The site on this bacterial TfoX N-terminal domain-containing protein posed an awkward chemical problem. It was largely helical and rich in serine, threonine and glutamine, with only a few nonpolar side chains among them. Such polar groups are already well served by water, so a binder that covers them has to replace their hydrogen bonds while finding enough nonpolar surface to bury.

Target sequence: MTTEEAFYTSIGQSISEAEQSQMFGKPCFKINGKAFVSFFQDAMVFKLTGNTREAALQLAGAVLFDPSGKNRPMKEWIQVPYAHQSEWSRLAQEAFQYVKSNKTRMQ

Starting nanobody (VHH) sequence: QVQLQESGGGLVQPGGSLRLSCAASGFTGSTVAQSWVRQAPGEGREWVSYISTRTGTTYYADSVKGRFTIARDNVKNTLYLLMDSLKSDDTAVYYCARIIPISVIGGYIKLEIVWGQGTQVTVSS

Here is the predicted structure of the unmutated complex.
């Protein structure tokens, strides 16, 4: 476990309704069986929509999550580098609320 | 104001045992998690063990599983690392750490890490 992963784990475990799990062999946290955050290559990944999604994409080094590496990015999943770890707790709460609400369309 | 102070390090032969302690003071709010982290000379920090306050879930690095045990005493506000079957590769400075919530503008919660000063463990044949 790295410093980055320890911080990710602590953030996810601080959310009382979140279930620690795995998604395709990758760590994640879920609410109602749906993943809202993950961890990939020392960065935290968040399922986001609307203004929060757009603001996260403006952070230096943030990208759409592309776990395959084959230029097939997931549109609602934002990978945020550890350089912005001060934002991780807030983004995790936003992702949690988005996925908990089961809203599928936010513009 | 918040402080973590490690103790119990020292020189021990391979196969020996040590108990590290981490006394906490000045913490008035909740704690999310408590950890032991080590750093050997010329290496990065390695998370040795972790315990979640809310769930009691523990994690151990593969290198220490079955040999080290993390334990807490909430009455004494003290974290322990019980180290058995010590090896030369366990030689490092051992830090305790706490992950705590802090309030931020707008009412959302941010997490921060508080580090102790470290205690040296040397395993030498």
């Amino acid at each position: 476990m790295t410093t980055e992963e320890a911080f990710y784990t602590s953030i996810g475990q601080s959310i009382s309704e979140a279930e620690q799990s795995q998604m395709f062999g990758k760590p994640c946290f879920k609410i109602n069986g749906k993943a809202f955050v993950s961890f990939f290559q020392d960065a935290m990944v968040f399922k986001l929509t609307g203004n929060t999604r757009e603001a996260a994409l403006q952070l230096a080094g943030a990208v759409l999550f592309d776990p395959s590496g084959k230029n097939r990015p997931m549109k609602e999943w934002i990978q945020v580098p550890y350089a912005h770890q001060s934002e991780w707790s807030r983004l995790a709460q936003e992702a949690f609320q988005y996925v908990k609400s089961n809203k599928t369309r936010m513009q | 104001q918040v402080q973590l102070q490690e103790s119990g390090g020292g020189l021990v032969q391979p196969g020996g045992s040590l108990r590290l302690s981490c006394a906490a003071s000045g913490f008035t709010g909740s704690t999310v998690a408590q950890s032991w982290v080590r750093q050997a000379p010329g290496e990065g920090r390695e998370w040795v063990s972790y315990i979640s306050t809310r769930t009691g879930t523990t994690y151990y690095a593969d290198s220490v599983k079955g040999r080290f045990t993390i334990a807490r005493d909430n009455v004494k506000n003290t974290l322990y690392l019980l180290m058995d079957s010590l090896k030369s590769d366990d030689t490092a400075v051992y830090y305790c750490a706490r992950i705590i919530p802090i309030s931020v503008i707008g009412g959302y919660i941010k997490l921060e890490i508080v580090w102790g000063q470290g205690t040296q463990v040397t395993v030498s044949s």

Every structure and binding outcome here came from computational prediction, and none was measured. Residues are numbered sequentially along each chain, without an antibody numbering scheme.

In the starting model, the nanobody's framework W47 lay against target M1, T2, T3 and A6. Its CDR1 and CDR2 loops followed the target's N-terminal segment as far as S16, while CDR3 bridged target F7, S10 and I11 and a second helical stretch carrying S86, S89 and R90. Each mutant was made from the best design so far, called the template, and compared with it.

## Mutant 1: Y50W

Predicted affinity fell with Y50W in CDR2, and the template was kept. Y50 had rested against target T9 and hydrogen-bonded to S10 and Q13, whereas the mutant could not be placed reliably. Tryptophan is bulkier and lacks the hydroxyl, and either difference could have mattered.

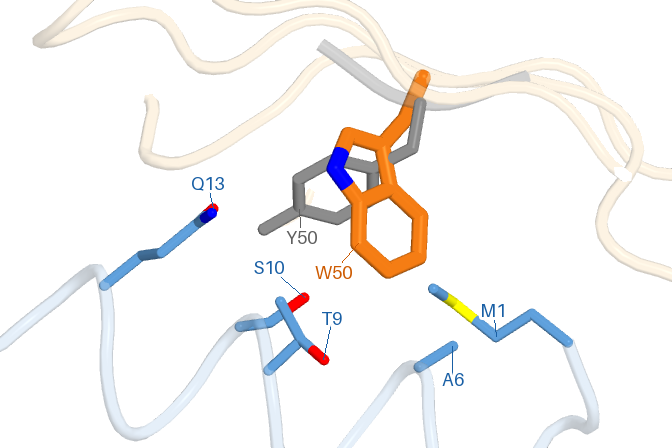
Y50W is shown near target T9, S10 and Q13, with the old side chain in gray, the new one in orange and target residues in blue. In every panel, a dashed line is a polar contact in that particular model; the discussion ignores those that don't recur across predictions.

## Mutant 2: I109Y

The CDR3 substitution I109Y was predicted to be advantageous, and this mutant became the template. The backbone of I109 had hydrogen-bonded to target S89, which Y109 only grazed. Meanwhile target Q13 changed partners, losing its hydrogen bond to binder Y50 but gaining one to T55 and contact with S52. The local contacts did not explain the gain.

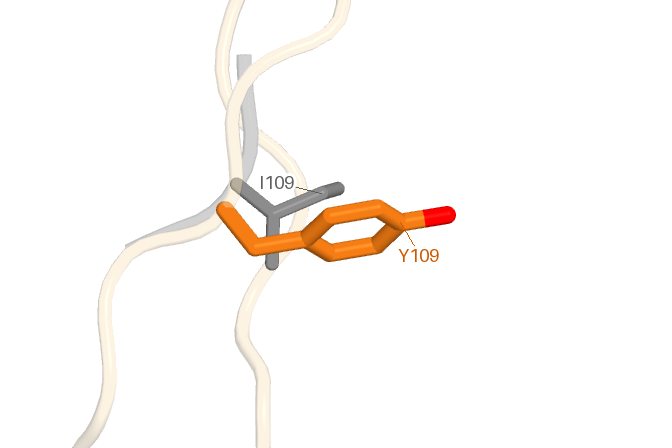
I109Y is shown alone, with no target residue near enough to be drawn.

## Mutant 3: V32H, I99L, Y109N, L111I

Combining V32H, I99L, Y109N and L111I gave a far poorer predicted binder. In the template, V32 met target S10 and L111 sat against target F7 and I11, while I99 and Y109 made only glancing contact. No dependable complex emerged. Even an isomer such as isoleucine can upset leucine's packing by branching closer to the backbone, but no individual substitution could be blamed.

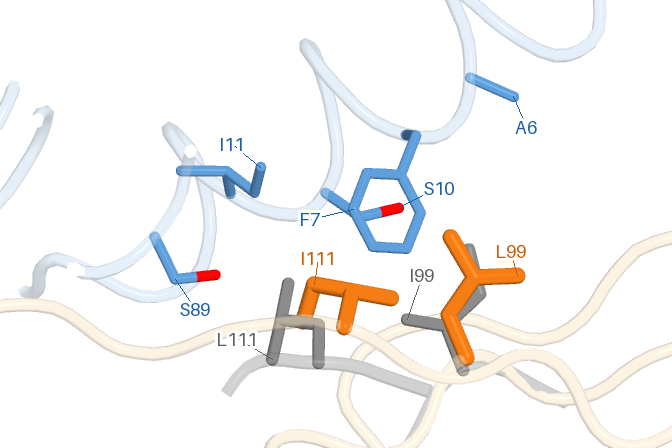
L111I and I99L are overlaid on the template's pose beside target A6, F7, S10 and I11.

## Mutant 4: T55S

With T55S in CDR2, the modelled interaction got much weaker. T55 had hydrogen-bonded to target Q13, and the mutant had no convincing binding geometry. Serine keeps the hydroxyl, so threonine's methyl group may have helped to orient that bond or shape the loop.

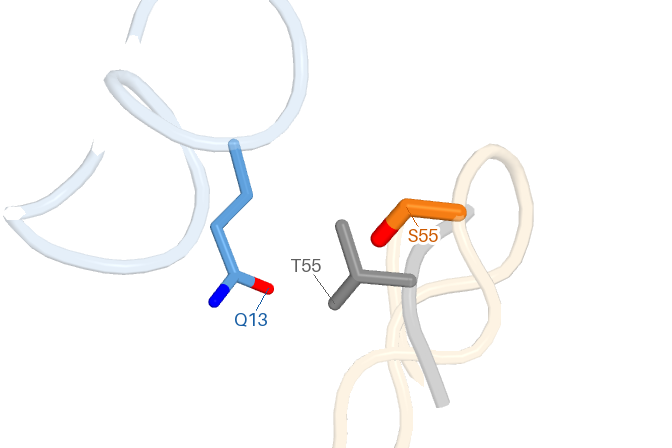
T55S is shown beside target Q13.

## Mutant 5: L111T

L111T in CDR3 was predicted to be severely damaging. Leucine had covered target F7 and I11, and with threonine the binder's placement became uncertain. A shorter, partly polar side chain probably covered this nonpolar patch poorly.

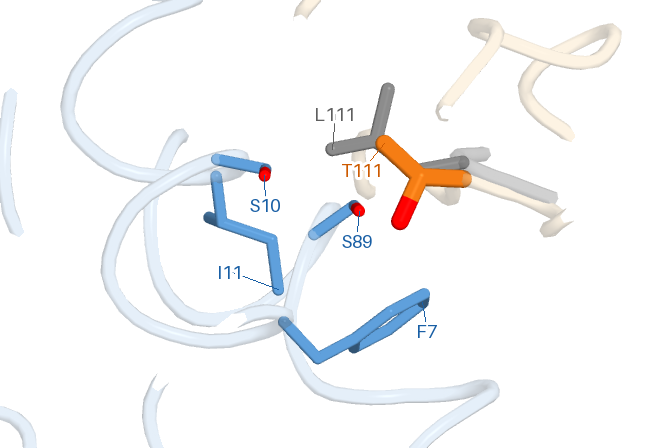
L111T is superimposed on the template's pose near target F7, S10, I11 and S89.

## Mutant 6: Y108K

Predicted affinity fell steeply with Y108K. This CDR3 tyrosine had lain against target R90 and Q93 and hydrogen-bonded to E94. Lysine could in principle pair with that glutamate, but no reliable complex was obtained. Losing the flat ring and putting a positive charge near target R90 were both plausible costs.

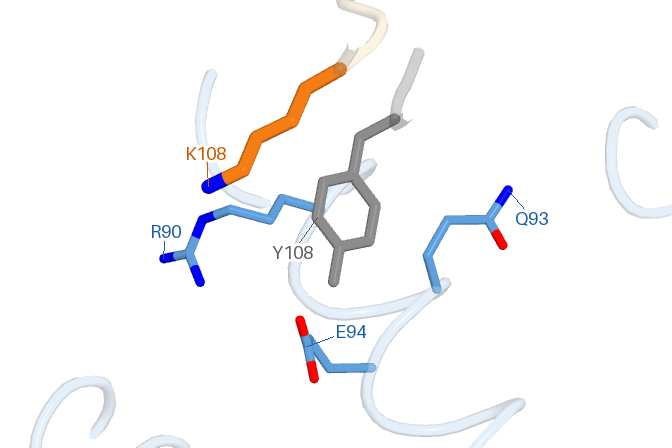
Y108K is overlaid on the template's pose with target R90, Q93 and E94.

## Mutant 7: K110S

K110S was predicted to be tolerated, with essentially no change, and the template kept its lysine. K110 had leaned on target S86, which serine scarcely reached. That side-chain contact therefore seemed to contribute little.

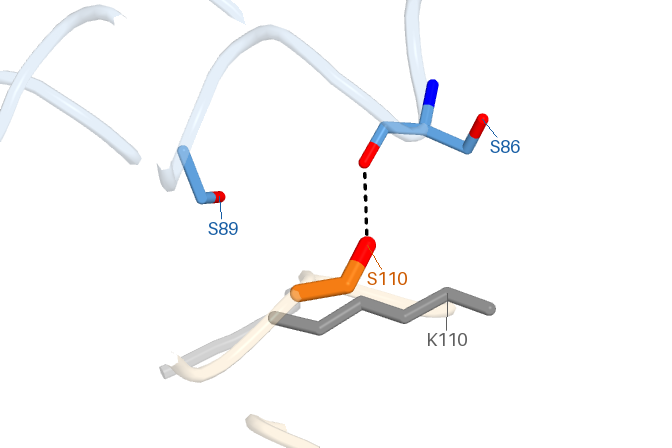
K110S is shown with target S86 and S89.

## Mutant 8: Y109R

The Y109R mutant was expected to be a much weaker binder. Y109 had only brushed target S89, yet with arginine no trustworthy arrangement was found. So light a contact did not account for the loss, though a flexible, charged side chain may have suited the loop badly.

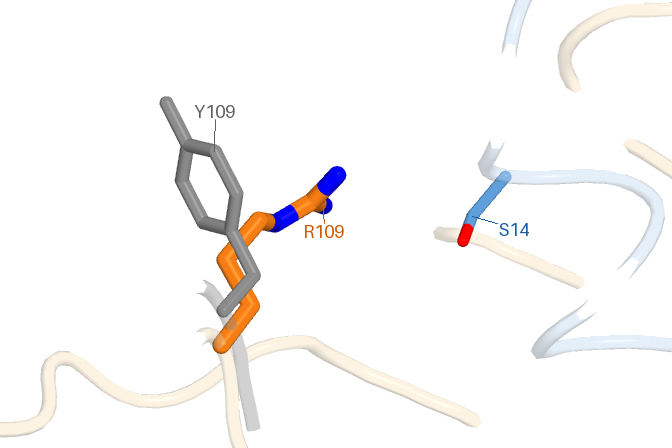
Y109R is shown near target S14.

## Mutant 9: V32I

Predicted affinity rose with V32I in CDR1, which was carried forward. Valine had contacted target S10, and isoleucine kept that contact while also reaching S14. Its extra carbon presumably filled a little more space along the helix. In this new template, binder Y109 also hydrogen-bonded to target S14 and rested against S89.

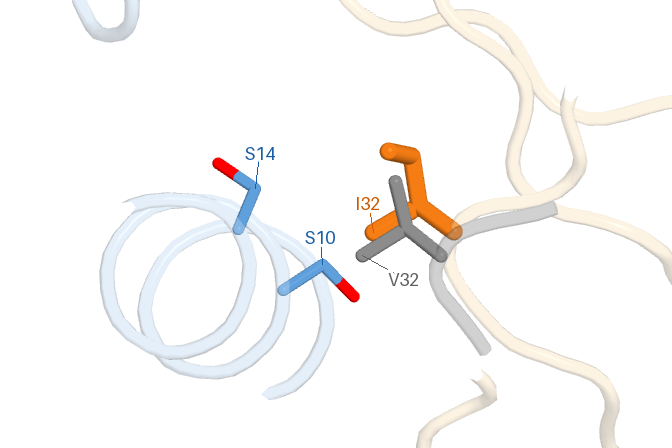
V32I is shown alongside target S10 and S14.

## Mutant 10: L111D

L111D made the modelled interaction far weaker. Leucine had been in contact with target S10 and I11, and the aspartate mutant could not be positioned with confidence. Burying a carboxylate beside nonpolar groups is costly, and the result agreed with L111T in suggesting a need for a hydrophobic side chain.

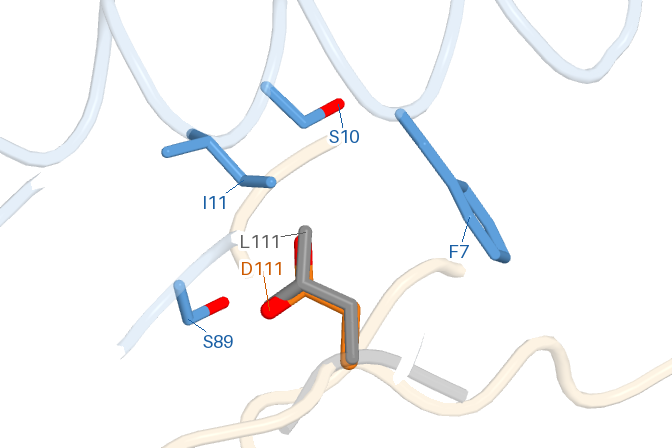
L111D is laid over the template's pose among target F7, S10, I11 and S89.

## Mutant 11: Y109L

A much poorer predicted binder resulted from Y109L. Tyrosine's hydrogen bond to target S14 disappeared, leucine only skimmed S89, and binder T55 lost its packing against target Q13. Hydrophobicity alone was apparently no substitute for tyrosine's ring, reach and hydroxyl.

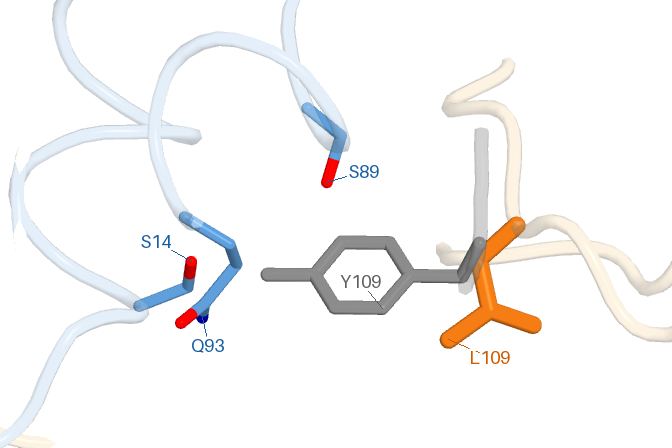
Y109L is shown with target S14, S89 and Q93.

## Mutant 12: A33Y, T55L, Y109T, I113Y

Together, A33Y, T55L, Y109T and I113Y were predicted to be highly damaging. The template's A33 had just reached target S10, and I113 had sat against target F7, so tyrosines there may have crowded the helix. The side chains that hydrogen-bonded to target Q13 and S14, binder T55 and Y109, were also replaced. The mutant gave no credible complex, and these effects could not be separated.

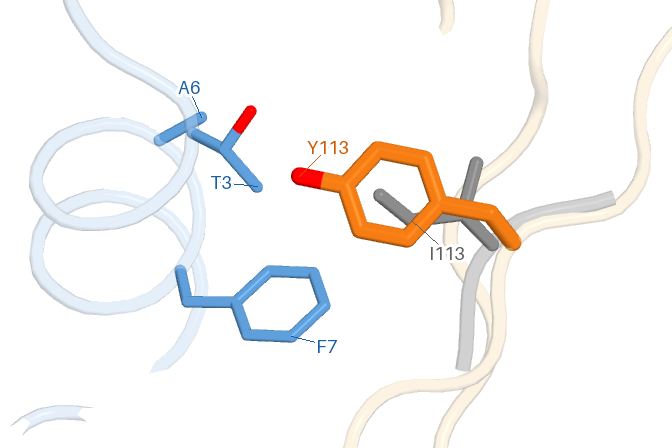
I113Y is superimposed on the template's pose near target T3, A6 and F7.

## Mutant 13: S52G, T55S, Y109R, K110N

The set S52G, T55S, Y109R and K110N brought a large fall in predicted affinity. Binder S52 and T55 had engaged target Q13, Y109 had bridged target S14 and S89, and K110 had met target S86. The new contacts could not be assigned reliably. T55S and Y109R had each done badly alone on an earlier template, making them the likeliest causes.

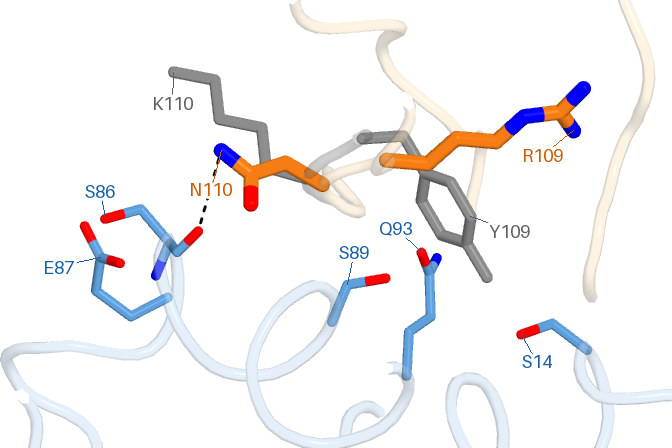
Y109R and K110N are shown with target S14, S86, E87, S89 and Q93.

## Mutant 14: Y50R, S52G, K110D, L111A

With Y50R, S52G, K110D and L111A, the nanobody was expected to be a far weaker binder. Y50 had touched target M1 and T9 and hydrogen-bonded to S10, while the other replaced residues had met target Q13, S86, S10 and I11. No well-defined binding mode remained. Shortening L111 fitted the earlier losses at that position, although this mutant did not isolate it.

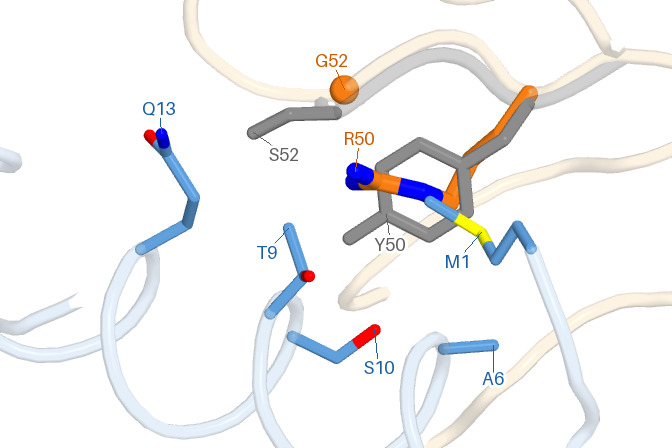
Y50R and S52G are overlaid on the template's pose beside target M1, A6, T9, S10 and Q13.

## Mutant 15: R54Y

The modelled interaction got markedly weaker with R54Y in CDR2. Arginine had hydrogen-bonded to the backbone of target Q13 and lain against S16, whereas the mutant's placement was unreliable. Backbone carbonyls at the end of a helix suit a flexible, positively charged donor, a role that tyrosine probably could not fill.

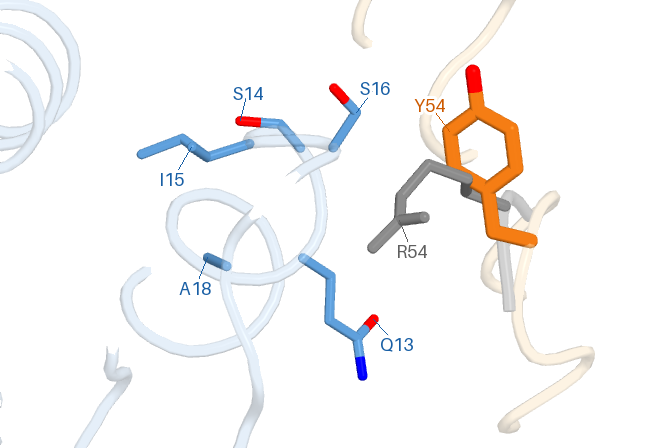
R54Y is shown near target Q13, S14, I15, S16 and A18.

## Mutant 16: I32K, Y50F, S52Y, T57N

Combining I32K, Y50F, S52Y and T57N gave a better predicted binder, which became the template. K32 kept contact with target S14 but left S10. F50 gave up tyrosine's hydrogen bonding to target S10 and sat against M1 and A6. Y52 spread over target T9, S10 and Q13, where serine had met only Q13, and N57 hydrogen-bonded to that glutamine, which threonine had hardly reached.

Elsewhere, binder R54 gained contact with target S14 and L111 gained a backbone hydrogen bond to target Q85, while W47 lost target M1, T2 and T3. Broader coverage of the helix may have outweighed the losses, but the credit belonged to the whole set.

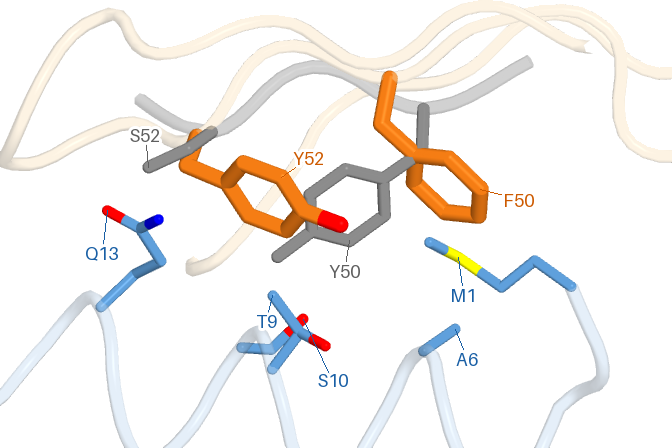
Y50F and S52Y are shown with target M1, A6, T9, S10 and Q13.

## Mutant 17: T55N

T55N was predicted to be strongly damaging. Threonine's hydrogen bond to target Q13 gave way to a marginal contact. Asparagine and serine can both form hydrogen bonds, yet neither replaced threonine, which suggested that its branched shape mattered as well as its polarity.

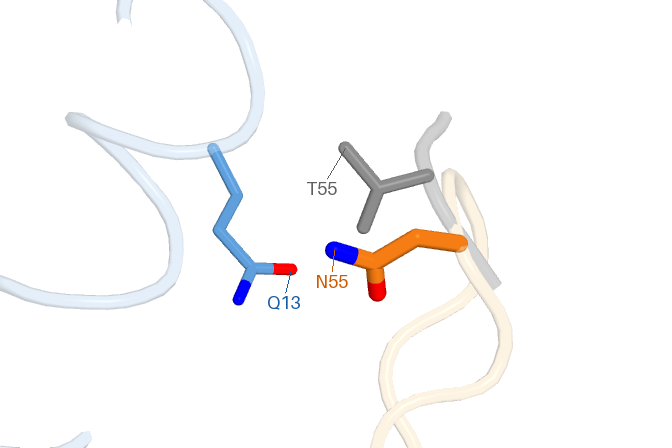
T55N is shown next to target Q13.

## Mutant 18: Y109T

Predicted affinity fell with Y109T, so tyrosine stayed. The hydrogen bonds to target S14 and S89 were lost, leaving threonine in faint contact with Q85, S86 and S89. Neighbouring binder Y108 shifted from target R90 to S86 and E87, hydrogen-bonding to the latter. That rearrangement may have offset part of the loss.

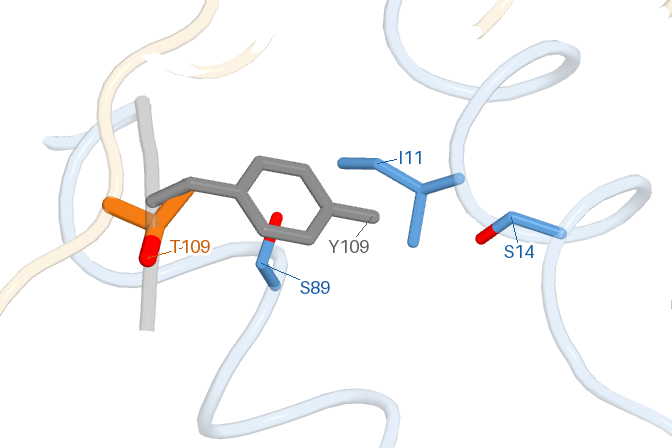
Y109T is shown with target I11, S14 and S89.

## The resulting design and the target's preferences

The best design of the series was mutant 16, a far better predicted binder than the start. It differed from the starting sequence by V32K, Y50F, S52Y, T57N and I109Y, and its interface was modelled with confidence.

Final sequence: QVQLQESGGGLVQPGGSLRLSCAASGFTGSTKAQSWVRQAPGEGREWVSFIYTRTGNTYYADSVKGRFTIARDNVKNTLYLLMDSLKSDDTAVYYCARIIPISVIGGYYKLEIVWGQGTQVTVSS

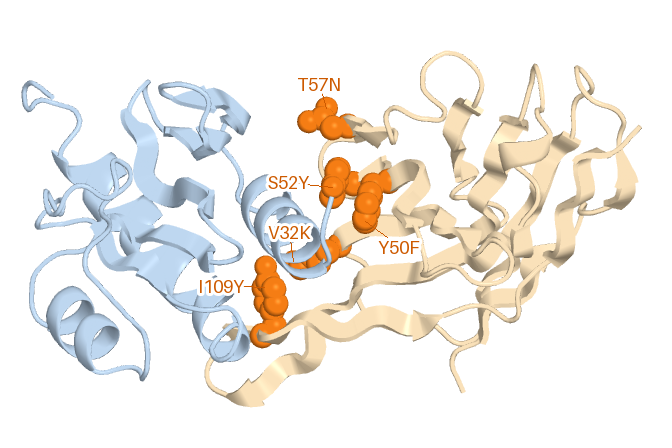
The whole final complex is shown with the target in pale blue, the binder in pale orange and the side chains that differ from the start as orange spheres.

The predictions favored aliphatic cover for the target's nonpolar patch of A6, F7 and I11, supplied by binder I99, L111 and I113. The evidence was clearest for leucine at 111. They also favored tyrosine at binder 108, against target R90, and at 109, spanning target S14 and S89. Position 110 was more permissive, accepting serine in place of lysine.

Around target Q13, the favored arrangement had binder T55 and N57 hydrogen-bonding to the glutamine and R54 to the backbone there. Aromatic F50 and Y52 lay along the target's N-terminal segment, with K32 against target S14, although these three and N57 were supported only as a group.

The models argued against short polar or acidic residues at binder 111, lysine at 108, nonaromatic replacements at 109, tyrosine at 54 and tryptophan at 50. Even serine or asparagine at 55 was best avoided, since on this polar surface predicted binding seemed to depend on holding each hydrogen-bonding group in just the right place.